The surface covered by the binder was made mostly of loops and short helical stretches, with many charged and polar side chains. It belonged to SixA, a putative phosphohistidine phosphatase from Pseudomonas, and the binder was a helical minibinder of 63 residues. All structures and binding effects described here were computed, and none was measured.

Target sequence: MHDSGIYTQWAKGEVMVLIRHAERCDRSHSACLDDPAGITVAGSQMATDVGKGLARLGLENAELLSSPKVRTQQTAHFIFGGPILTQDWLSQCNKGFADAALSHKNSGRNLVLITHSGCIDQLERHFKVAGGERSSAYASALFISVADKGKARILGQMNASVWNHLVSSTGL

Starting binder sequence: MSEKEEIEFIMKILRILLRIFREIKEYLREKISESGDKIAEKLYEIVQEMESYVRRILRKLDN

This is the structural model for those sequences.
Amino acid sequence: MHDSGIYTQWAKGEVMVLIRHAERCDRSHSACLDDPAGITVAGSQMATDVGKGLARLGLENAELLSSPKVRTQQTAHFIFGGPILTQDWLSQCNKGFADAALSHKNSGRNLVLITHSGCIDQLERHFKVAGGERSSAYASALFISVADKGKARILGQMNASVWNHLVSSTGL
Amino acid sequence: MSEKEEIEFIMKILRILLRIFREIKEYLREKISESGDKIAEKLYEIVQEMESYVRRILRKLDN
Repeated sequence: MHDSGIYTQWAKGEVMVLIRHAERCDRSHSACLDDPAGITVAGSQMATDVGKGLARLGLENAELLSSPKVRTQQTAHFIFGGPILTQDWLSQCNKGFADAALSHKNSGRNLVLITHSGCIDQLERHFKVAGGERSSAYASALFISVADKGKARILGQMNASVWNHLVSSTGL
Repeated sequence: MSEKEEIEFIMKILRILLRIFREIKEYLREKISESGDKIAEKLYEIVQEMESYVRRILRKLDN
């Protein structure tokens, strides 16, 4: 991933970020944070780390939305440190998802979406990523440039741990 | 075995398959790079299709 591309586009409000929820409790042996439908304790730490990375980019010019599921709302809580608006379409991982996400992006304002792996897959399909290459880890972030709707493109994808190390290095 | 435990077991096996597929792709990529081996190219495409199918199942189990 080219770091200078993300920073430049972010400063212009031209980035959409899709973040998969952190490790879900009902698919893990790891300790639950509290709700079985939510995330694990380890997941909450990963979400906190993502939040530290996003804070270094700056959130003043960003719209923040989450899927209404417990696991996505909990992830958003640890990323942002407070409540954010939910949107039902962020849990509806069908062929209409990519168009919904792209149409929701406002010019000059970044968009951060907490969602699910199936929804991220729909967006990657829209950009013609091959099926064997479409994947998203818990708490990973997919960065999309939306400078011109006819020229929207994937900038790259980062895991939570790489995100913190990458941001600390200049010119990556 | 509970439903949660069955799902976790299935997911574990599918992730092992993805690791195996990655190793096979690395080997095939080297053969393609060394000689343009056409059989290796076709096998690479087949492994990518299998990865796609496995990833689709994982997304359904672990959305």

The binder's first helix lay along the target loop from Asp26 to His29. Its second helix crossed the target's Gly131 to Ser135, and its tail reached toward the target's Arg20, His21 and His116.

The first trial made Q48E+R55M. Binder Gln48 only grazed target Gly132 and Glu133, while Arg55 hydrogen bonded to the Gly132 backbone and rested against Ser135. Predicted affinity fell, and the starting sequence remained the working design. No reliable pose emerged. Methionine cannot replace that hydrogen bond, and the new glutamate may have been repelled by Glu133.

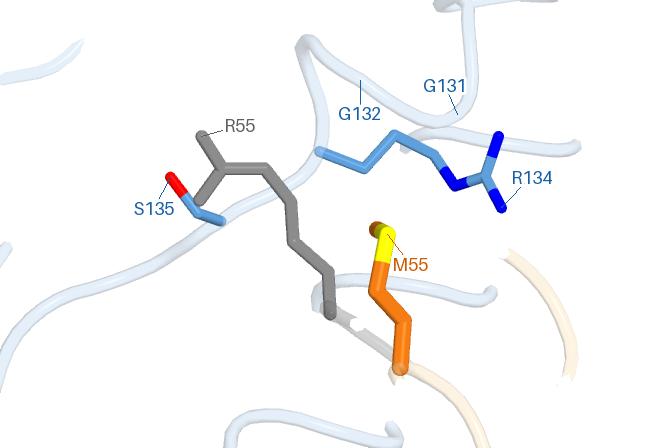
R55M beside target Gly131, Gly132, Arg134 and Ser135, with the old side chain gray, the new one orange and target residues blue. The close-ups each come from a single predicted structure, whose polar contacts are dashed; some don't hold up in repeat predictions, and the text doesn't count them.

The second trial made E8I+E49K. Binder Glu8 lay against target Arg27, Ser28 and His29, hydrogen bonding to the last two, and Glu49 had no steady contact. The modelled complex became more stable, and both mutations entered the working design. Ile8 covered the same residues without hydrogen bonds, suggesting that nonpolar packing suited this spot, although Lys49 could have helped indirectly. Binder Asn63 also exchanged a bond to target Ser117 for a backbone bond to Arg71.

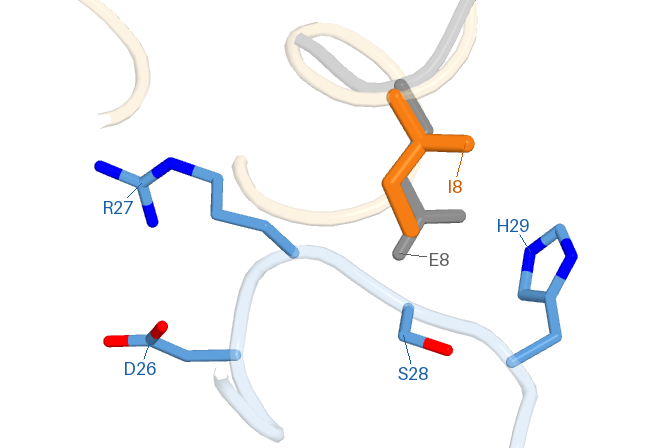
E8I beside target Asp26, Arg27, Ser28 and His29.

Next came M11Q+N63Q. Binder Met11 leaned on target Arg27, and the terminal Asn63 touched His116 and hydrogen bonded to His21, Arg71 and Gly118. Relative to the working design, the variant was predicted to bind far worse. It could not be placed reliably. Glutamine may have been too polar for the hydrocarbon stem of Arg27, too long for the terminal site, or both.

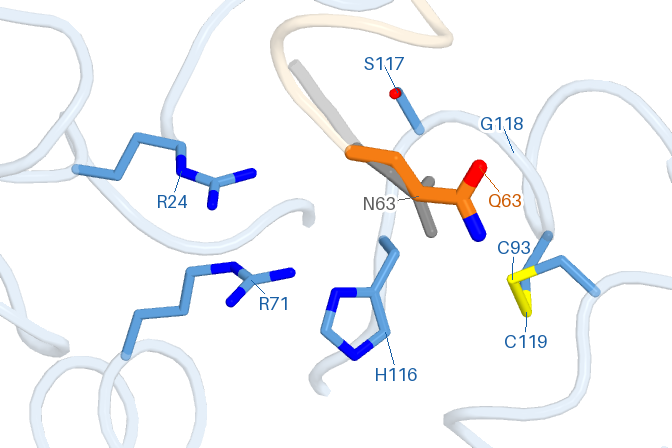
N63Q among target Arg24, Arg71, His116, Ser117 and Gly118.

The fourth trial, R55D+N63F, replaced the binder residues that bonded to the backbones of target Gly132 and Gly118. The predicted outcome was a large loss of affinity. Phe63 kept backbone bonds and reached target Ser91 and Cys93, but lost the Gly118 bond. Asp55 made no steady contact, and a salt bridge from binder Lys25 to target Glu133 disappeared. The added aromatic packing apparently could not compensate.

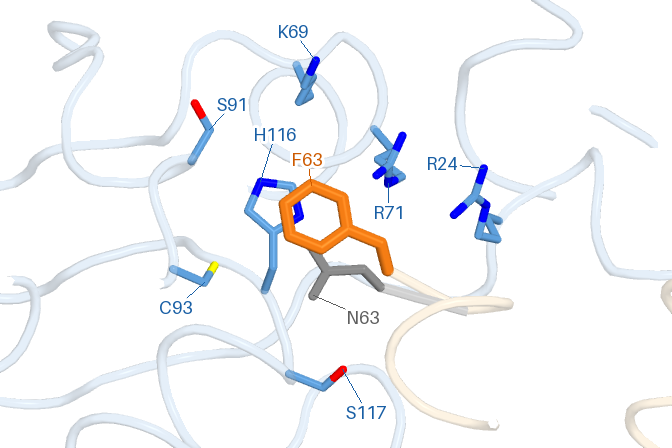
N63F among target Arg24, Arg71, Ser91, Cys93 and His116.

The fifth trial made K4Q+L61M. Binder Lys4 lay against target Asp26 and hydrogen bonded to the backbones of Cys25 and Ser28, while Leu61 bonded to Arg27 through its own backbone. As a result of these mutations, computed affinity was lost. Met61 kept its bond, but Gln4 retained only the Asp26 contact, suggesting that the lysine's bonds mattered.

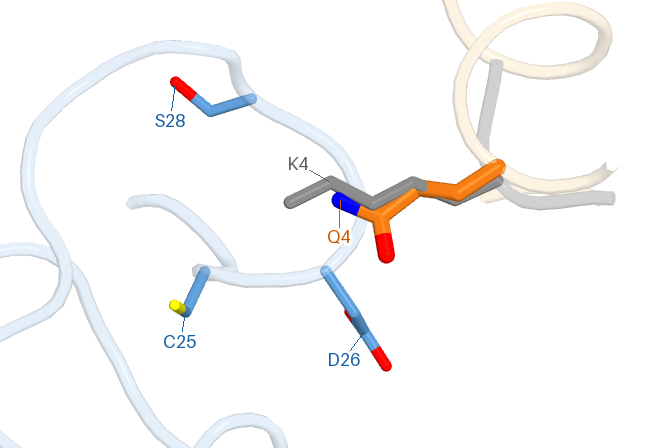
K4Q beside target Cys25, Asp26 and Ser28.

M11D+S52R changed the binder residues resting on target Arg27 and Gly131, respectively. With this pair in place, the binder was expected to bind less well. Asp11 lost contact despite a charge complementary to Arg27. Arg52 still touched Gly131, but binder Arg55 and Lys25 lost their holds nearby, perhaps because the larger side chain displaced the helix. New contacts around the tail did not make up the difference.

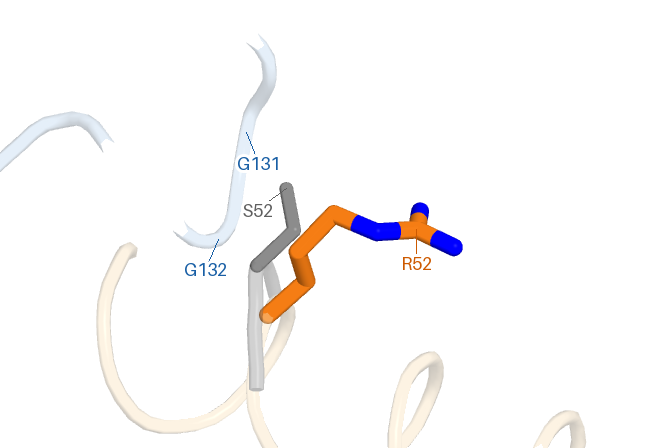
S52R beside target Gly131 and Gly132.

The seventh trial, K4R+M11A, altered the binder's contacts with target Cys25, Asp26 and Ser28, and with Arg27. Predicted affinity dropped. Arg4 kept the Ser28 bond but not the one to Cys25, so positive charge alone did not reproduce lysine's contacts. Ala11 was presumably too short to reach Arg27, and binder Asp62 also lost touch with Arg27 and Tyr138.

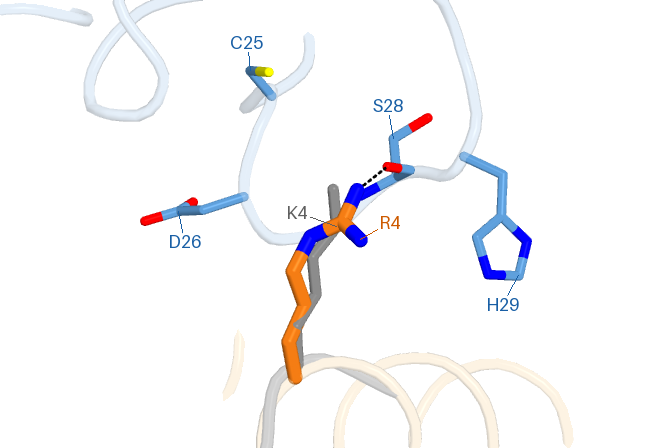
K4R beside target Cys25, Asp26, Ser28 and His29.

L61F+D62L followed. Beside the Leu61 backbone bond to target Arg27, binder Asp62 formed a salt bridge with Arg20 and a hydrogen bond with Tyr138. The complex was computed to be less stable. Both new residues kept their backbone bonds, but Leu62 could supply neither side-chain interaction, a likely cost. Contacts with target Gly131 to Glu133 were lost as well.

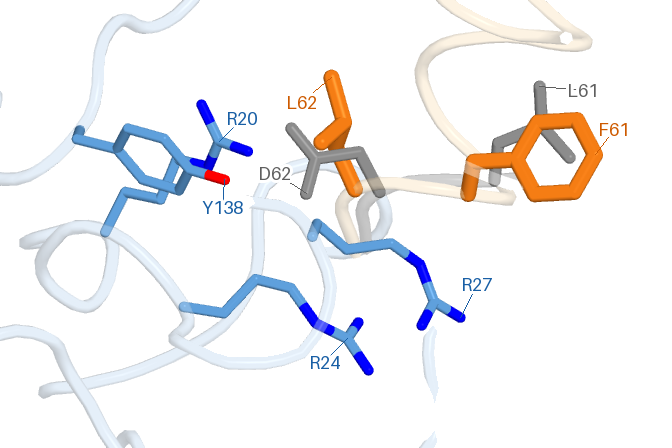
L61F+D62L near target Arg20, Arg24, Arg27 and Tyr138.

The ninth trial made K4A+L61A, at two binder positions that hydrogen bonded to the target's Cys25 to Ser28 loop. The variant was predicted to bind far worse than the working design. No dependable pose was found. Alanine removed the lysine's bonding group, and shortening Leu61 may have weakened the binder's own packing near the tail.

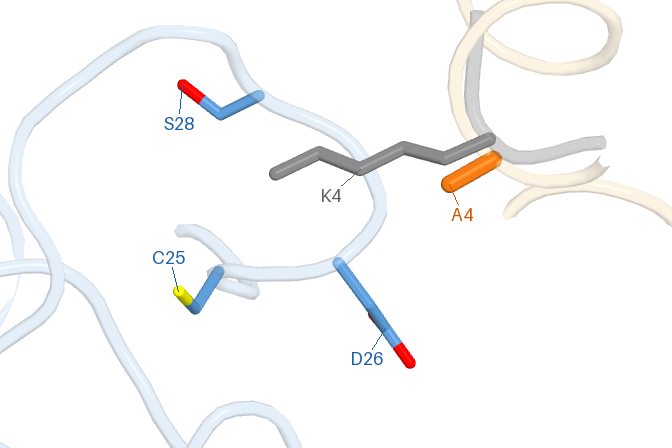
K4A beside target Cys25, Asp26 and Ser28.

The tenth trial made I8V+E51P. Binder Ile8 covered target Arg27, Ser28 and His29, and Glu51 touched Gly132 close to the similarly charged Glu133. A loss of affinity was predicted. The smaller Val8 no longer reached Ser28, and Pro51 made no steady contact. Proline probably distorted the second helix, since its neighbours also let go of target Gly131 and Gly132.

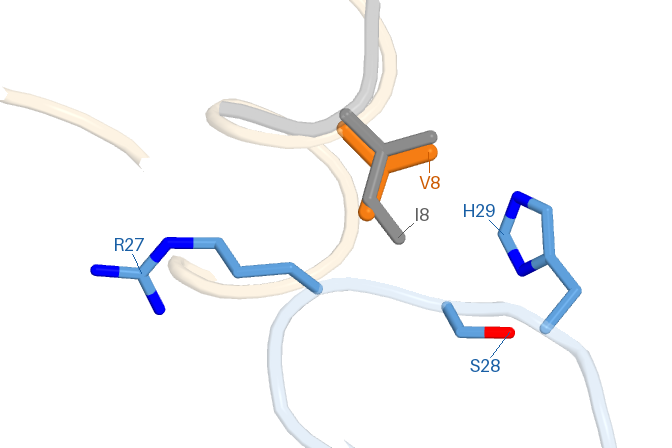
I8V beside target Arg27, Ser28 and His29.

Q48N+R55K shortened the binder's glutamine at the edge of target Gly132 and Glu133, and the arginine bonded to Gly132. Computed affinity was gained, and both mutations were carried forward. Lys55 bonded to the backbones of both Gly132 and Arg134, suggesting that its compact amino group fitted well among their carbonyls. Asn48 remained peripheral, while binder Tyr44 and Asn63 gained bonds to target Glu133 and Ser117, respectively.

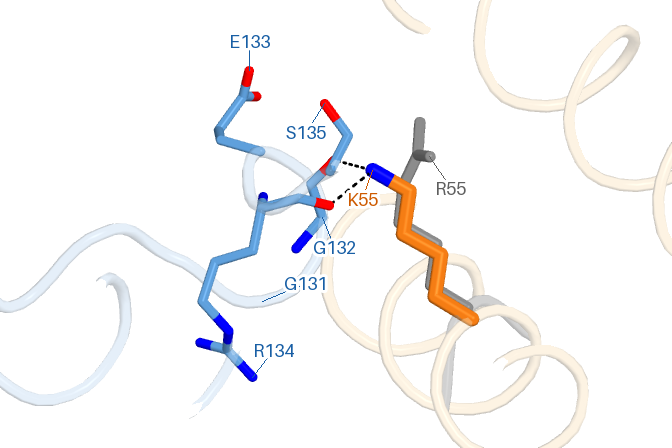
R55K beside target Gly132, Glu133, Arg134 and Ser135.

The twelfth trial made K4Q+N48Y. Binder Lys4 still bonded to target Cys25 and Ser28, and Asn48 brushed Ala130, Gly132 and Glu133. The binder was expected to bind much less well. Gln4 again lost its bonds. Tyr48 bonded to Gly132, but binder Lys25 and Tyr44 parted from Glu133, possibly crowded out by the ring.

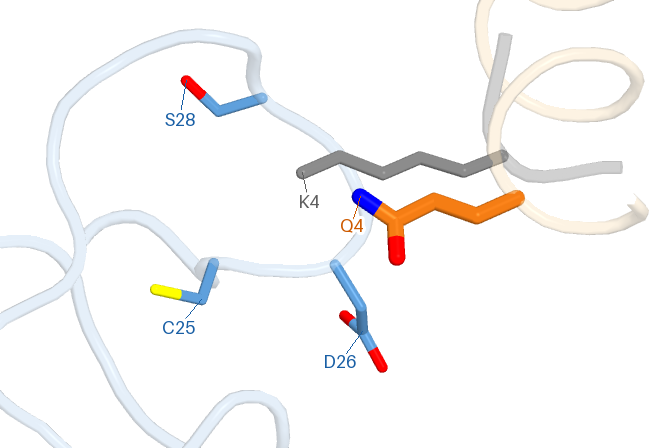
K4Q beside target Cys25, Asp26 and Ser28.

Next was I8E+R59E. Binder Ile8 covered target Arg27 to His29, while Arg59 touched Ser117 and formed a salt bridge with Asp121, close to the positive Arg125 and Arg134. Predicted affinity fell sharply, with no trustworthy pose. Glu8 had been compatible with a pose in the starting design, so suspicion fell mainly on Glu59, which would repel Asp121 despite the arginines nearby.

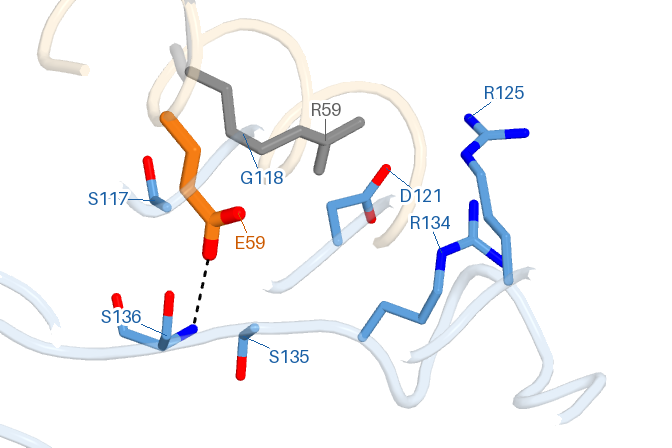
R59E near target Ser117, Asp121, Arg125 and Arg134.

I8K+D62N changed the same binder isoleucine and the aspartate paired with target Arg20 and Tyr138. The modelled complex was far less stable, and its geometry was uncertain. Asparagine kept the aspartate's shape but not its charge, while Lys8 would bring positive charge near target Arg27. Either could have been responsible.

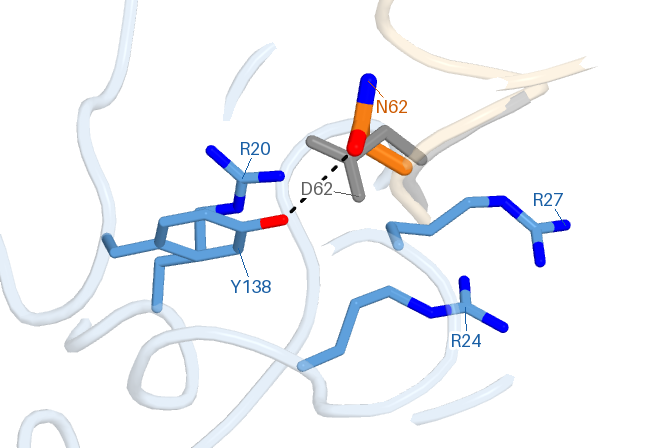
D62N near target Arg20, Arg24, Arg27 and Tyr138.

The fifteenth trial made E51Q+S52G, where the binder rested on target Gly132 and Gly131, respectively. The variant was predicted to bind better and became the working design. Gln51 kept its contact, Gly52 only skimmed the glycines, and binder Tyr44 lost its bond to Glu133. These contacts did not explain the gain, though removing a negative charge near Glu133 or allowing a closer approach may have helped.

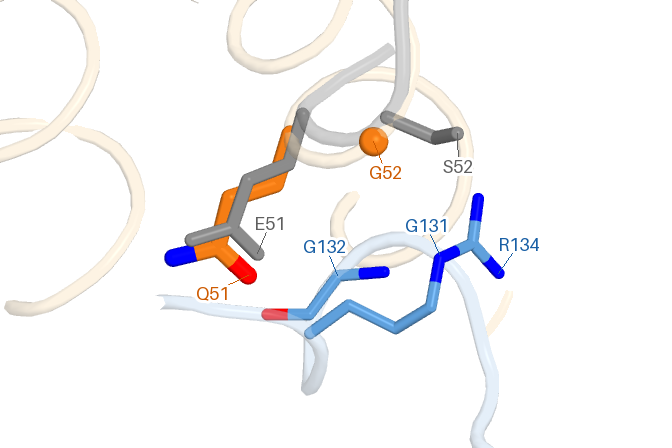
E51Q+S52G beside target Gly131, Gly132 and Arg134.

The sixteenth trial, K31L+D37S, changed binder residues with no steady target contact. Affinity was predicted to stay about the same, and the pair was not kept. Neither new residue engaged the target, which probably explained the lack of effect.

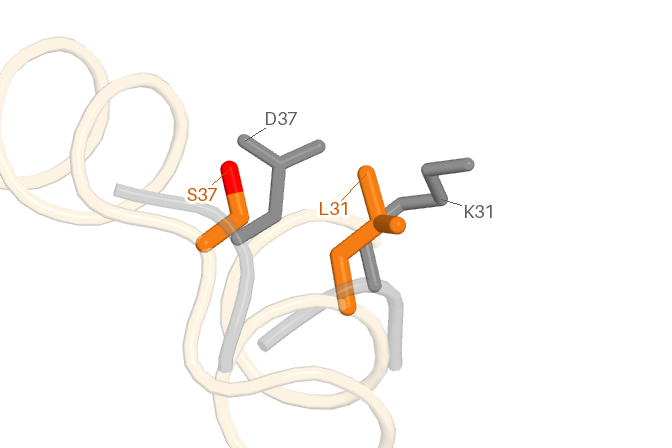
K31L+D37S, with no target residue close enough to be drawn.

The best design carried E8I+Q48N+E49K+E51Q+S52G+R55K. It was predicted to bind far better than the start, with a confidently modelled interface.

Final binder sequence: MSEKEEIIFIMKILRILLRIFREIKEYLREKISESGDKIAEKLYEIVNKMQGYVKRILRKLDN

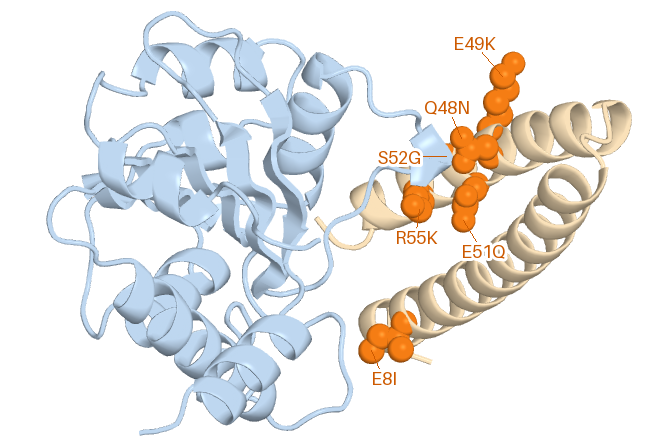
The whole final complex, with the target pale blue, the binder pale orange and side chains that differ from the start as orange spheres.

Because mutations came in pairs, each positional preference was an inference. Along the target's Cys25 to His29 loop, the predictions favored binder Lys4 for backbone hydrogen bonds and the nonpolar Ile8 and Met11, alongside Ile7, for covering Arg27. Across the target's Gly131 to Arg134, they favored a compact Asn48, a neutral Gln51, a tiny residue at 52 and lysine at 55, with binder Lys25 paired to Glu133. Toward the tail, they favored Arg59 opposite target Asp121, an acidic Asp62 opposite Arg20, and a small polar Asn63 near His116. They disfavored shortening or adding charge to the nonpolar residues of the first helix, bulk at binder positions 48, 52 and 63, proline in the second helix, and removing or reversing the charges at 4, 55, 59 and 62.